The target is an HTH hxlR-type domain-containing protein from Mitsuokella.

Target sequence: MFATNHAQGLYRGIEKYGGGSIRELTLRREAGGISHGTFVAARQELCELGLIAIERIARKPHYELINPVLAEVILARSKAIYEAGPEAVWSAKQAAKKSRLARESAKSDNSTDKSGNPSESAS

Starting nanobody, numbered sequentially along the chain: QLQLVESGGGLVQAGGSMRLSCAASGSPITGYAGWHRQAPGKQRELVAAIQFDVTYYDDSVKGRFTISRDNTKNTVYLQMNSLKVEDTAVYYCARLSLSGGYAYRYWGQGTQVTVSS

Here is the predicted structure of the unmutated complex.
Amino acid sequence: MFATNHAQGLYRGIEKYGGGSIRELTLRREAGGISHGTFVAARQELCELGLIAIERIARKPHYELINPVLAEVILARSKAIYEAGPEAVWSAKQAAKKSRLARESAKSDNSTDKSGNPSESAS
Amino acid sequence: QLQLVESGGGLVQAGGSMRLSCAASGSPITGYAGWHRQAPGKQRELVAAIQFDVTYYDDSVKGRFTISRDNTKNTVYLQMNSLKVEDTAVYYCARLSLSGGYAYRYWGQGTQVTVSS
């Protein structure tokens, strides 16, 4: 429902290149010069929001924009929340956290807790 | 591996109603779900999508179709009312599976919806 600043910037970076194979450093620059750690978190956020999918080809990520129309709705709402100020942002972050925790507790016992980056090889 | 099973399709007369279901199993999923359709000789097109409390409908189905979900059953529905002959298509469910911080898109097998005049 709510996308952080970094996730918004990352989405726009992926959109600028039309998806596909995009180097991490390129996307980090497009998102405002963010760190690797911030990039990984923002990428995961976009995945959890359902705004992108990622296919690994030759152990490299290939990005797909899932629903650009839905993405524009979510990103416009998120931008408006940031424009409304820090209290609105804090409230939106708490609501997003609550929704994520509710989904986690509703899941059957599955391998979601085994998540780690599936091919975080340095190569 | 994520498995998606669509059901609820079939033959219906114009003006009728039908509900499609998309049950997910086998892998963790996101809150994203989309219904697409493909008529013979046409490209697959997005009909409706839902993510959290945000919904999208193609203009051709707005007001007639409603997407919804039941998280306790890990199932997404498409309620189709006031069906028209032009709604005839194979309907596909799309969902996302989360693994290792990545989201992977999966498609169901498709279910035929035929609207007769």

All structures and binding outcomes here come from prediction, and none has been measured.

## Candidate 1

Q: In the binder's CDR3, L98 rests against target C47 and E48, while R105 forms a salt bridge with target E64 and a hydrogen bond to the I66 backbone. What does L98K + R105Y do?

A: Predicted affinity is far lower, so the starting design remains the current lead. No reliable bound arrangement emerges. Losing the salt bridge or putting a charge in place of leucine could each be costly, but this pair cannot separate the two.

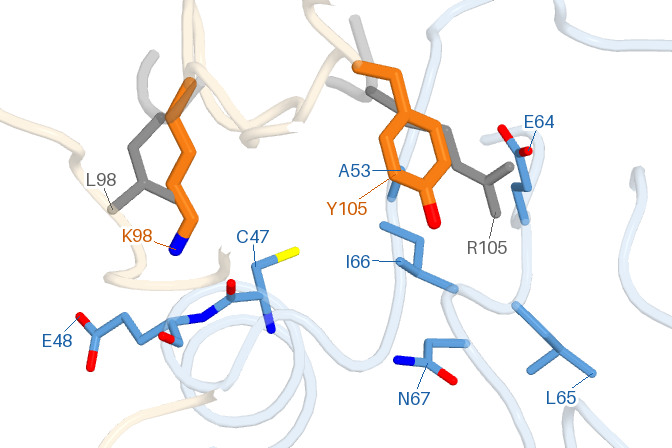
L98K and R105Y, with old side chains in gray, new ones in orange, and target residues including C47, E48, E64 and I66 in blue. Dashes in these pictures mark polar contacts in a single prediction; the discussion ignores those that don't recur across predictions.

## Candidate 2

Q: Binder F52 in CDR2 touches target M1, L49 and R103, and binder Y102 in CDR3 lies against target R43, I54, R56 and P61. How does F52L + Y102F fare?

A: Predicted affinity is essentially unchanged, and neither mutation is kept. In a shifted pose, L52 retains only M1, while F102 still meets R43, I54 and R56. The aromatic ring at 52 and the hydroxyl at 102 both appear dispensable here.

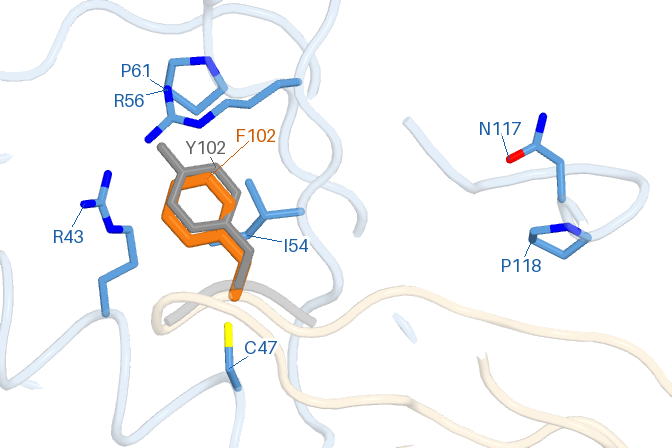
Y102F beside target R43, I54, R56 and P61.

## Candidate 3

Q: In CDR3, binder G101 grazes target Q44 and C47, and binder Y104 leans on target I54. What follows from G101F + Y104W?

A: The candidate is predicted to bind much more weakly and is set aside. It cannot be placed on the target with confidence. The loop may lack room for larger rings or need glycine's flexibility, though neither mutation is tested alone.

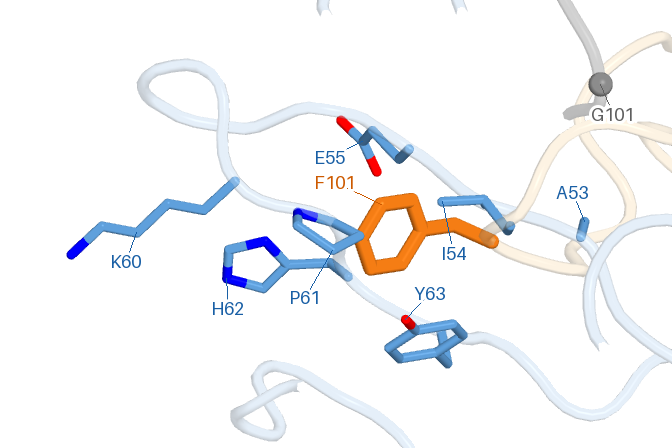
G101F laid onto the earlier design's pose, near target I54, E55, P61 and H62.

## Candidate 4

Q: Binder Y32 in CDR1 contacts target I66 and L70, binder Y104 contacts target I54, and binder R105 engages target E64 and the I66 backbone. What is the effect of Y32H + Y104T + R105K?

A: Predicted affinity increases, and this becomes the current lead. The pose shifts: H32 keeps I66, T104 only brushes I54, and K105 keeps the E64 salt bridge. Each position loses some contact, so the contacts alone do not explain the gain.

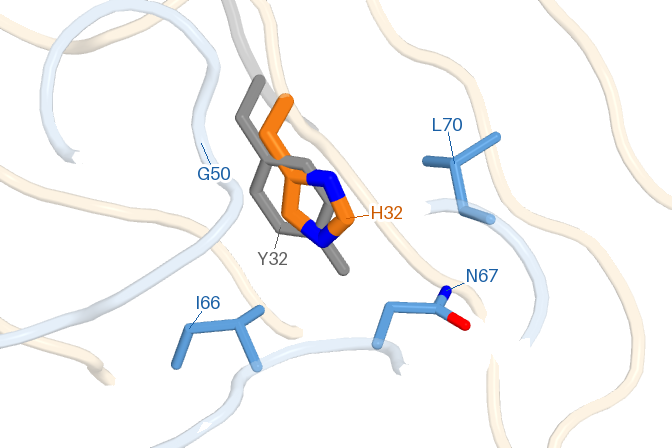
Y32H with target G50, I66, N67 and L70.

## Candidate 5

Q: Binder K105 now pairs with target E64. What happens when K105R brings arginine back?

A: The reversal is predicted to impair binding, so lysine stays. Arginine keeps the salt bridge, touches target I66 and hydrogen bonds to its backbone, yet the pose moves. Its larger head group may seat the binder less favorably, which suggests that R105K contributes to candidate 4's gain.

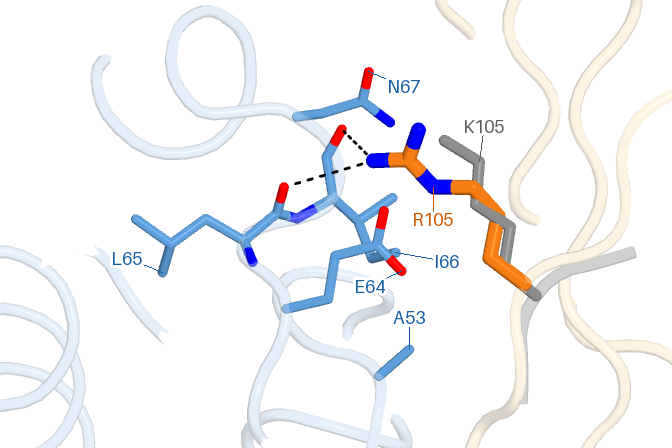
K105R next to target E64, L65 and I66.

## Candidate 6

Q: Binder T30 in CDR1 makes only glancing contact with target C47 and E48, as does binder T104 with target I54. How does T30S + T104P compare with the current lead?

A: Its predicted affinity is much lower, and both mutations are dropped. No convincing complex forms in the model. Proline is a plausible culprit, since it constrains the chain beside binder A103, whose backbone hydrogen bonds to target I54, but an effect of serine cannot be excluded.

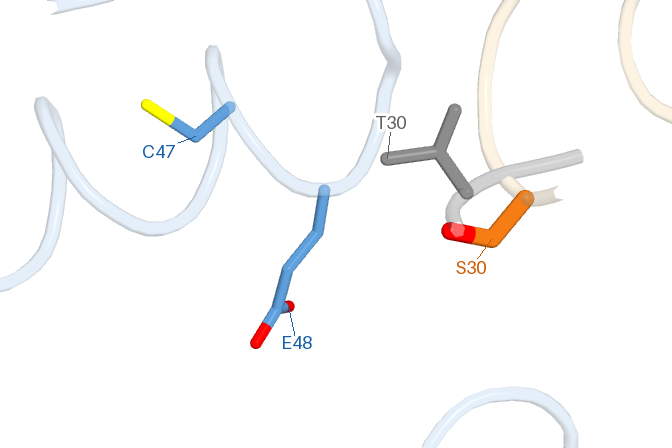
T30S overlaid on the earlier design's pose, with target C47 and E48.

## Candidate 7

Q: Binder H32 touches target I66, while binder Y106 in CDR3 has no consistent partner on the target. What comes of H32Y + Y106I?

A: This pair is predicted to bind more tightly and becomes the current lead. Y32 again spans target I66 and L70, and I106 makes no lasting contact. Elsewhere, binder V54 gains target M1 and binder F52 loses target R103. Tyrosine probably covers the hydrophobic patch better than histidine, although I106 could help indirectly.

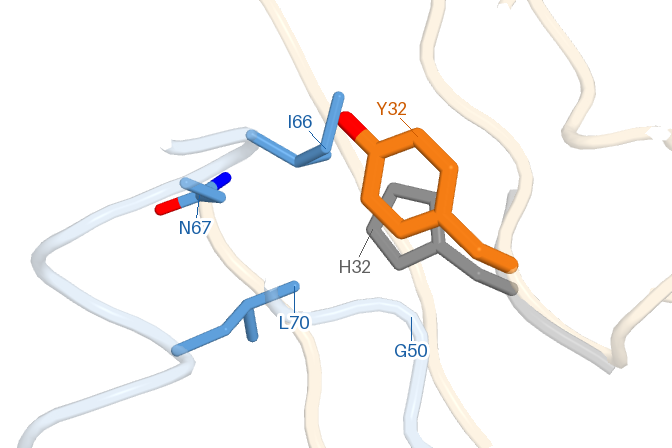
H32Y alongside target I66, N67 and L70.

## Candidate 8

Q: Binder A103 in CDR3 sits against target C47 and shares a backbone-to-backbone hydrogen bond with target I54. What does A103T change?

A: Predicted affinity decreases sharply, so alanine is retained. Threonine preserves those interactions and adds a hydrogen bond to the target I52 backbone, so no lost contact accounts for the drop. A branched side chain may simply be too bulky where the backbones run so close together.

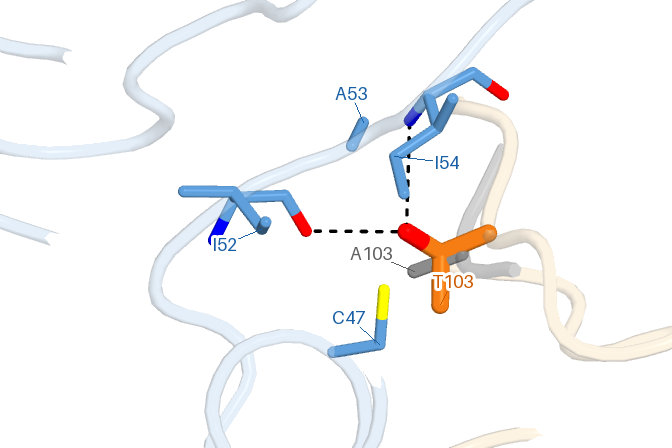
A103T among target C47, I52, A53 and I54.

## Candidate 9

Q: Binder G101 skims target Q44 and C47, binder A103 engages target C47 and I54, and binder T104 lightly touches I54. Where does G101H + A103V + T104M land?

A: Far below the current lead in predicted affinity, so it is not kept. V103 retains alanine's contacts, while H101 and M104 stay marginal. The pose shifts, with binder L98 losing target E48 and binder F52 regaining target R103. Valine is branched like threonine, so crowding at 103 is again plausible, though the other mutations may contribute.

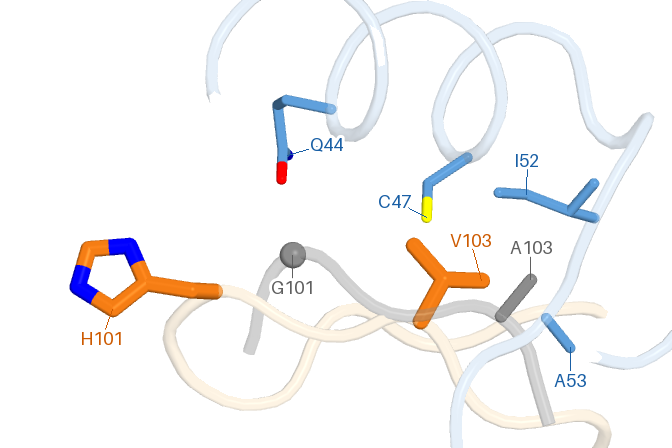
A103V and G101H with target Q44, C47, I52 and A53.

## Candidate 10

Q: Binder P28 in CDR1 contacts target K107, binder F52 contacts target M1, and binder A103 lies at target C47 and I54. What about P28L + F52K + A103K?

A: These mutations are predicted to impair binding severely and are discarded. The binder finds no dependable pose. A long, charged lysine seems poorly suited to alanine's close quarters, but the blame cannot be assigned to one mutation.

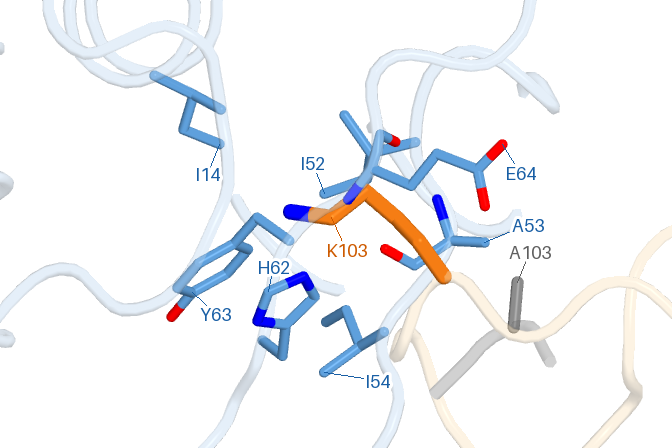
A103K placed on the earlier design's pose, near target I52, A53, I54 and Y63.

## Candidate 11

Q: Binder Q51 in CDR2 hydrogen bonds to the backbone of target L49. How does shortening it with Q51N play out?

A: Predicted affinity is higher, and N51 joins the current lead. The hydrogen bond persists, while binder V54 loses its contact with target M1. Asparagine may make the same bond with a neater fit and less flexibility to give up.

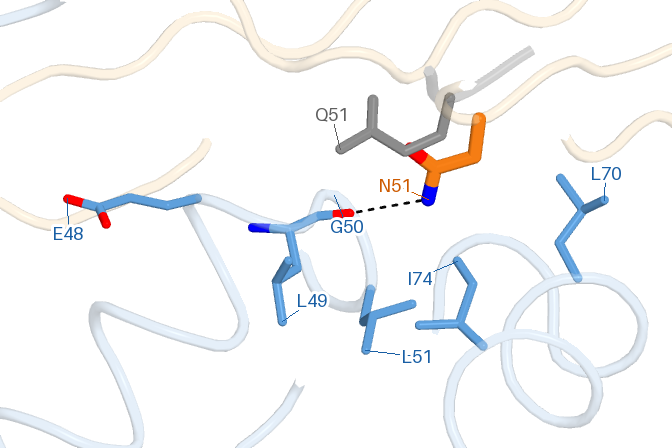
Q51N near target E48, L49, G50 and L70.

## Candidate 12

Q: With binder N51 bonded to the target L49 backbone, what does the still shorter side chain of N51S do?

A: This candidate is predicted to bind more weakly, so asparagine remains. Serine keeps the bond and touches target L70, but binder T30 loses its contact with target G50. Asparagine's intermediate reach may set the spacing better than either glutamine or serine.

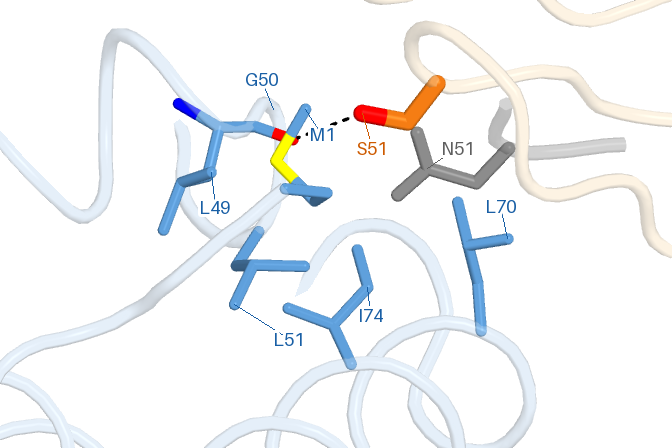
N51S beside target L49, G50, L51 and L70.

## Candidate 13

Q: Binder Y32 covers target I66 and L70, binder F52 meets target M1 and L49, and binder V54 in CDR2 nestles against target L70 and V73. What results from Y32R + F52L + V54W?

A: Predicted affinity decreases steeply, and the current lead stands. The model yields no trustworthy placement. Since F52L is tolerated in candidate 2, suspicion falls more on arginine's charge over a hydrophobic patch or tryptophan's bulk against the target helix.

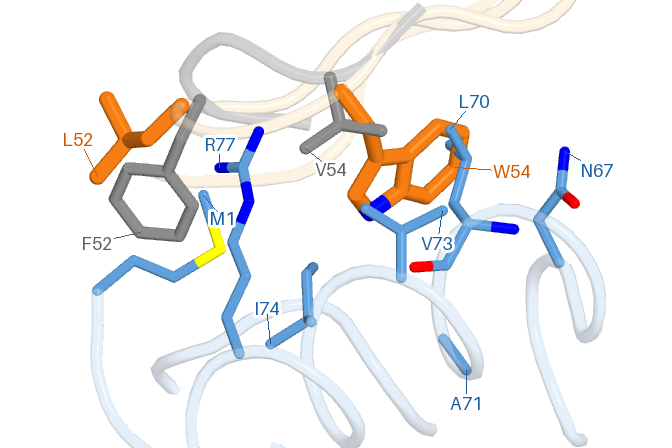
V54W and F52L superimposed on the earlier design's pose, with target M1, L70, V73 and R77.

## Candidate 14

Q: Binder L98 lies against C47 and E48 on a target helix. What does L98K do by itself?

A: It is predicted to impair binding, and leucine stays. Lysine forms a salt bridge with target E48 but also approaches the positively charged target K107, and binder T30 loses target G50. Repulsion and the loss of leucine's packing probably outweigh the new charge pair.

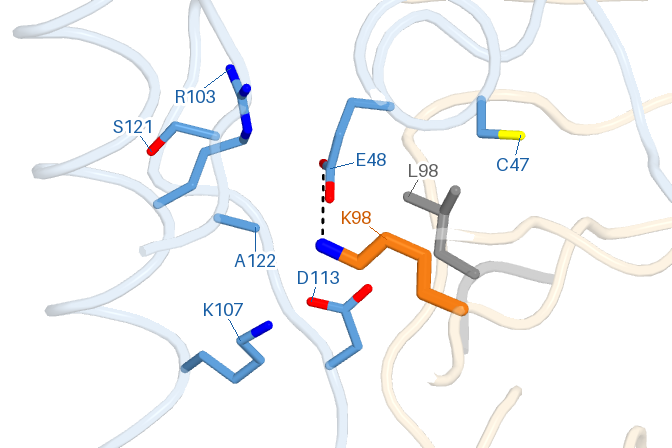
L98K with target C47, E48, R103 and K107.

## Candidate 15

Q: Binder G100 in CDR3 has no persistent target contact, and binder Y102 rests on target R43, I54 and R56. How does G100D + Y102F compare?

A: Predicted affinity stays about level, and the current lead is unchanged. D100 finds no regular partner either, while F102 keeps tyrosine's contacts. As in candidate 2, the ring seems to do the work without needing the hydroxyl.

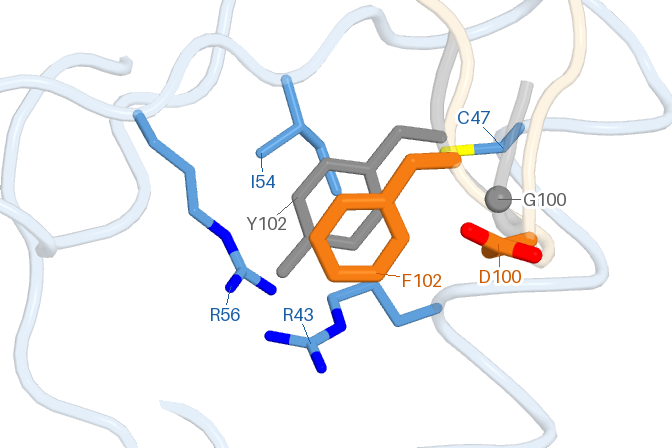
Y102F and G100D with target R43, C47, I54 and R56.

## Candidate 16

Q: Binder L98 contacts target C47 and E48. What if L98V puts a smaller hydrophobic residue there?

A: Predicted affinity is lower, so the mutation is dropped. Valine scarcely reaches either residue, and as the pose shifts, binder T30 picks up target E48 while binder F52 loses target L49. The position appears to need leucine's length as well as its nonpolar character.

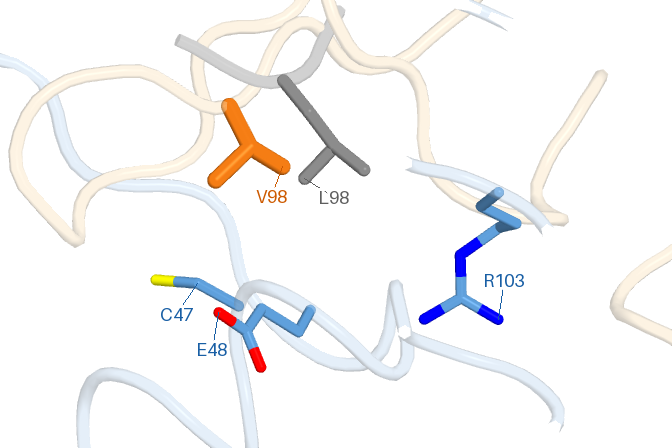
L98V near target C47, E48 and R103.

## Candidate 17

Q: Binder L96 in CDR3 fits against target G50 and I66. What is the outcome of L96G?

A: The variant is predicted to bind far more weakly, and L96 is retained. Glycine makes no sustained target contact, although binder N51 gains a hydrogen bond to the target G50 backbone. Removing leucine likely leaves a gap in the hydrophobic packing that this bond cannot offset.

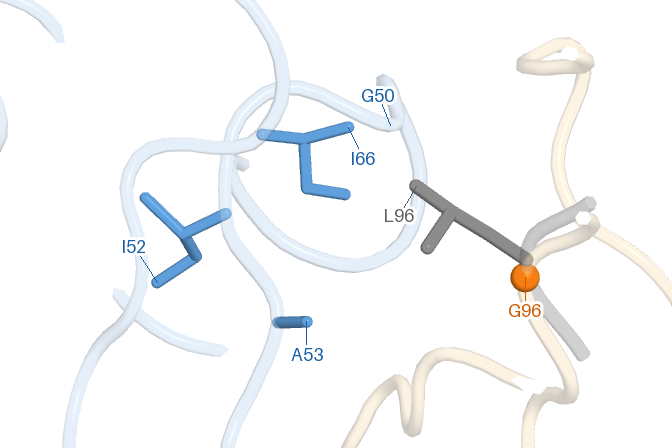
L96G with target G50, I52, A53 and I66.

## Candidate 18

Q: Binder Y56 in CDR2 touches target V69 and L70, binder A103 meets target C47 and I54, and binder K105 pairs with target E64. What does Y56W + A103W + K105W bring?

A: Predicted affinity is far lower, and none of the mutations is kept. No well-defined complex results. Tryptophan cannot form the salt bridge at 105 and probably overfills the space at 103, while the effect at 56 remains unknown.

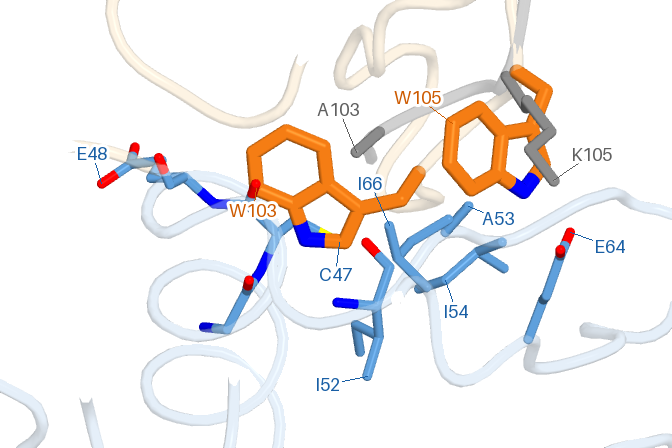
A103W and K105W laid onto the earlier design's pose, with target C47, I54, E64 and I66.

## Candidate 19

Q: Binder T30 sits against target G50. How does T30H fare?

A: Predicted affinity decreases, so threonine stays. Histidine touches target E48 and hydrogen bonds to the backbones of E48 and G50, but the pose moves and binder L98 loses target C47. Accommodating the ring may cost more than its hydrogen bonds return.

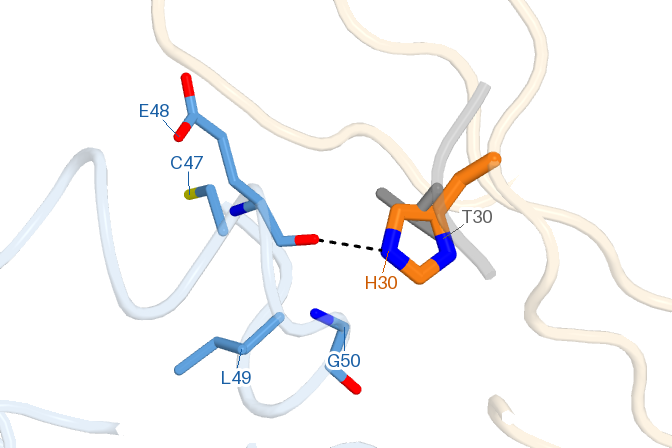
T30H beside target C47, E48, L49 and G50.

## The final design

The best design is candidate 11, which carries Q51N + Y104T + R105K + Y106I relative to the start. It is predicted to bind much more tightly than the starting nanobody, and its interface is modelled with confidence.

Final sequence: QLQLVESGGGLVQAGGSMRLSCAASGSPITGYAGWHRQAPGKQRELVAAINFDVTYYDDSVKGRFTISRDNTKNTVYLQMNSLKVEDTAVYYCARLSLSGGYATKIWGQGTQVTVSS

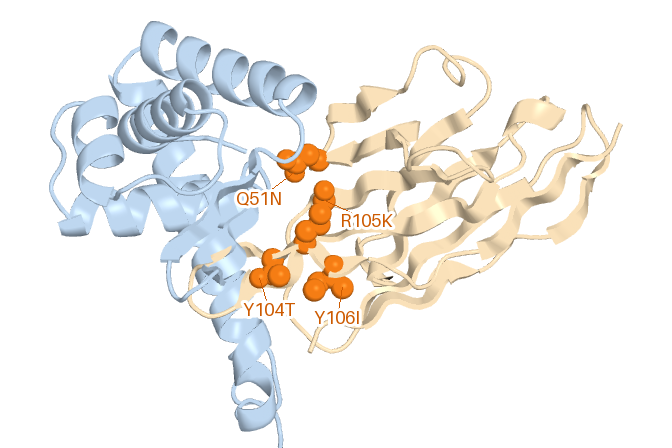
The whole final complex, with the target in pale blue, the binder in pale orange, and side chains that differ from the start as orange spheres.

## What this target wants

The predictions favor a CDR3 that fits closely against the target. That means a small alanine at 103 beside target C47 and the I54 backbone, leucine at 96 against target G50 and I66, and leucine at 98 against target C47 and E48. Lysine is preferred to arginine at binder position 105 for pairing with target E64, while either tyrosine or phenylalanine seems to serve at 102.

In the binder's other loops, the models favor asparagine at 51 for the target L49 backbone, threonine at 30 against target G50, and probably tyrosine at 32 over target I66 and L70. Binder V54 and Y56 cover target V69, L70 and V73, and binder D53 forms a salt bridge with target R77, though none of these binder positions is tested alone.

The predictions argue against enlarging binder A103, removing the side chain of L96, and shortening or charging L98. They also caution against choosing a mutation just because it adds a hydrogen bond or salt bridge, since on this target the fit of a side chain often appears to matter more.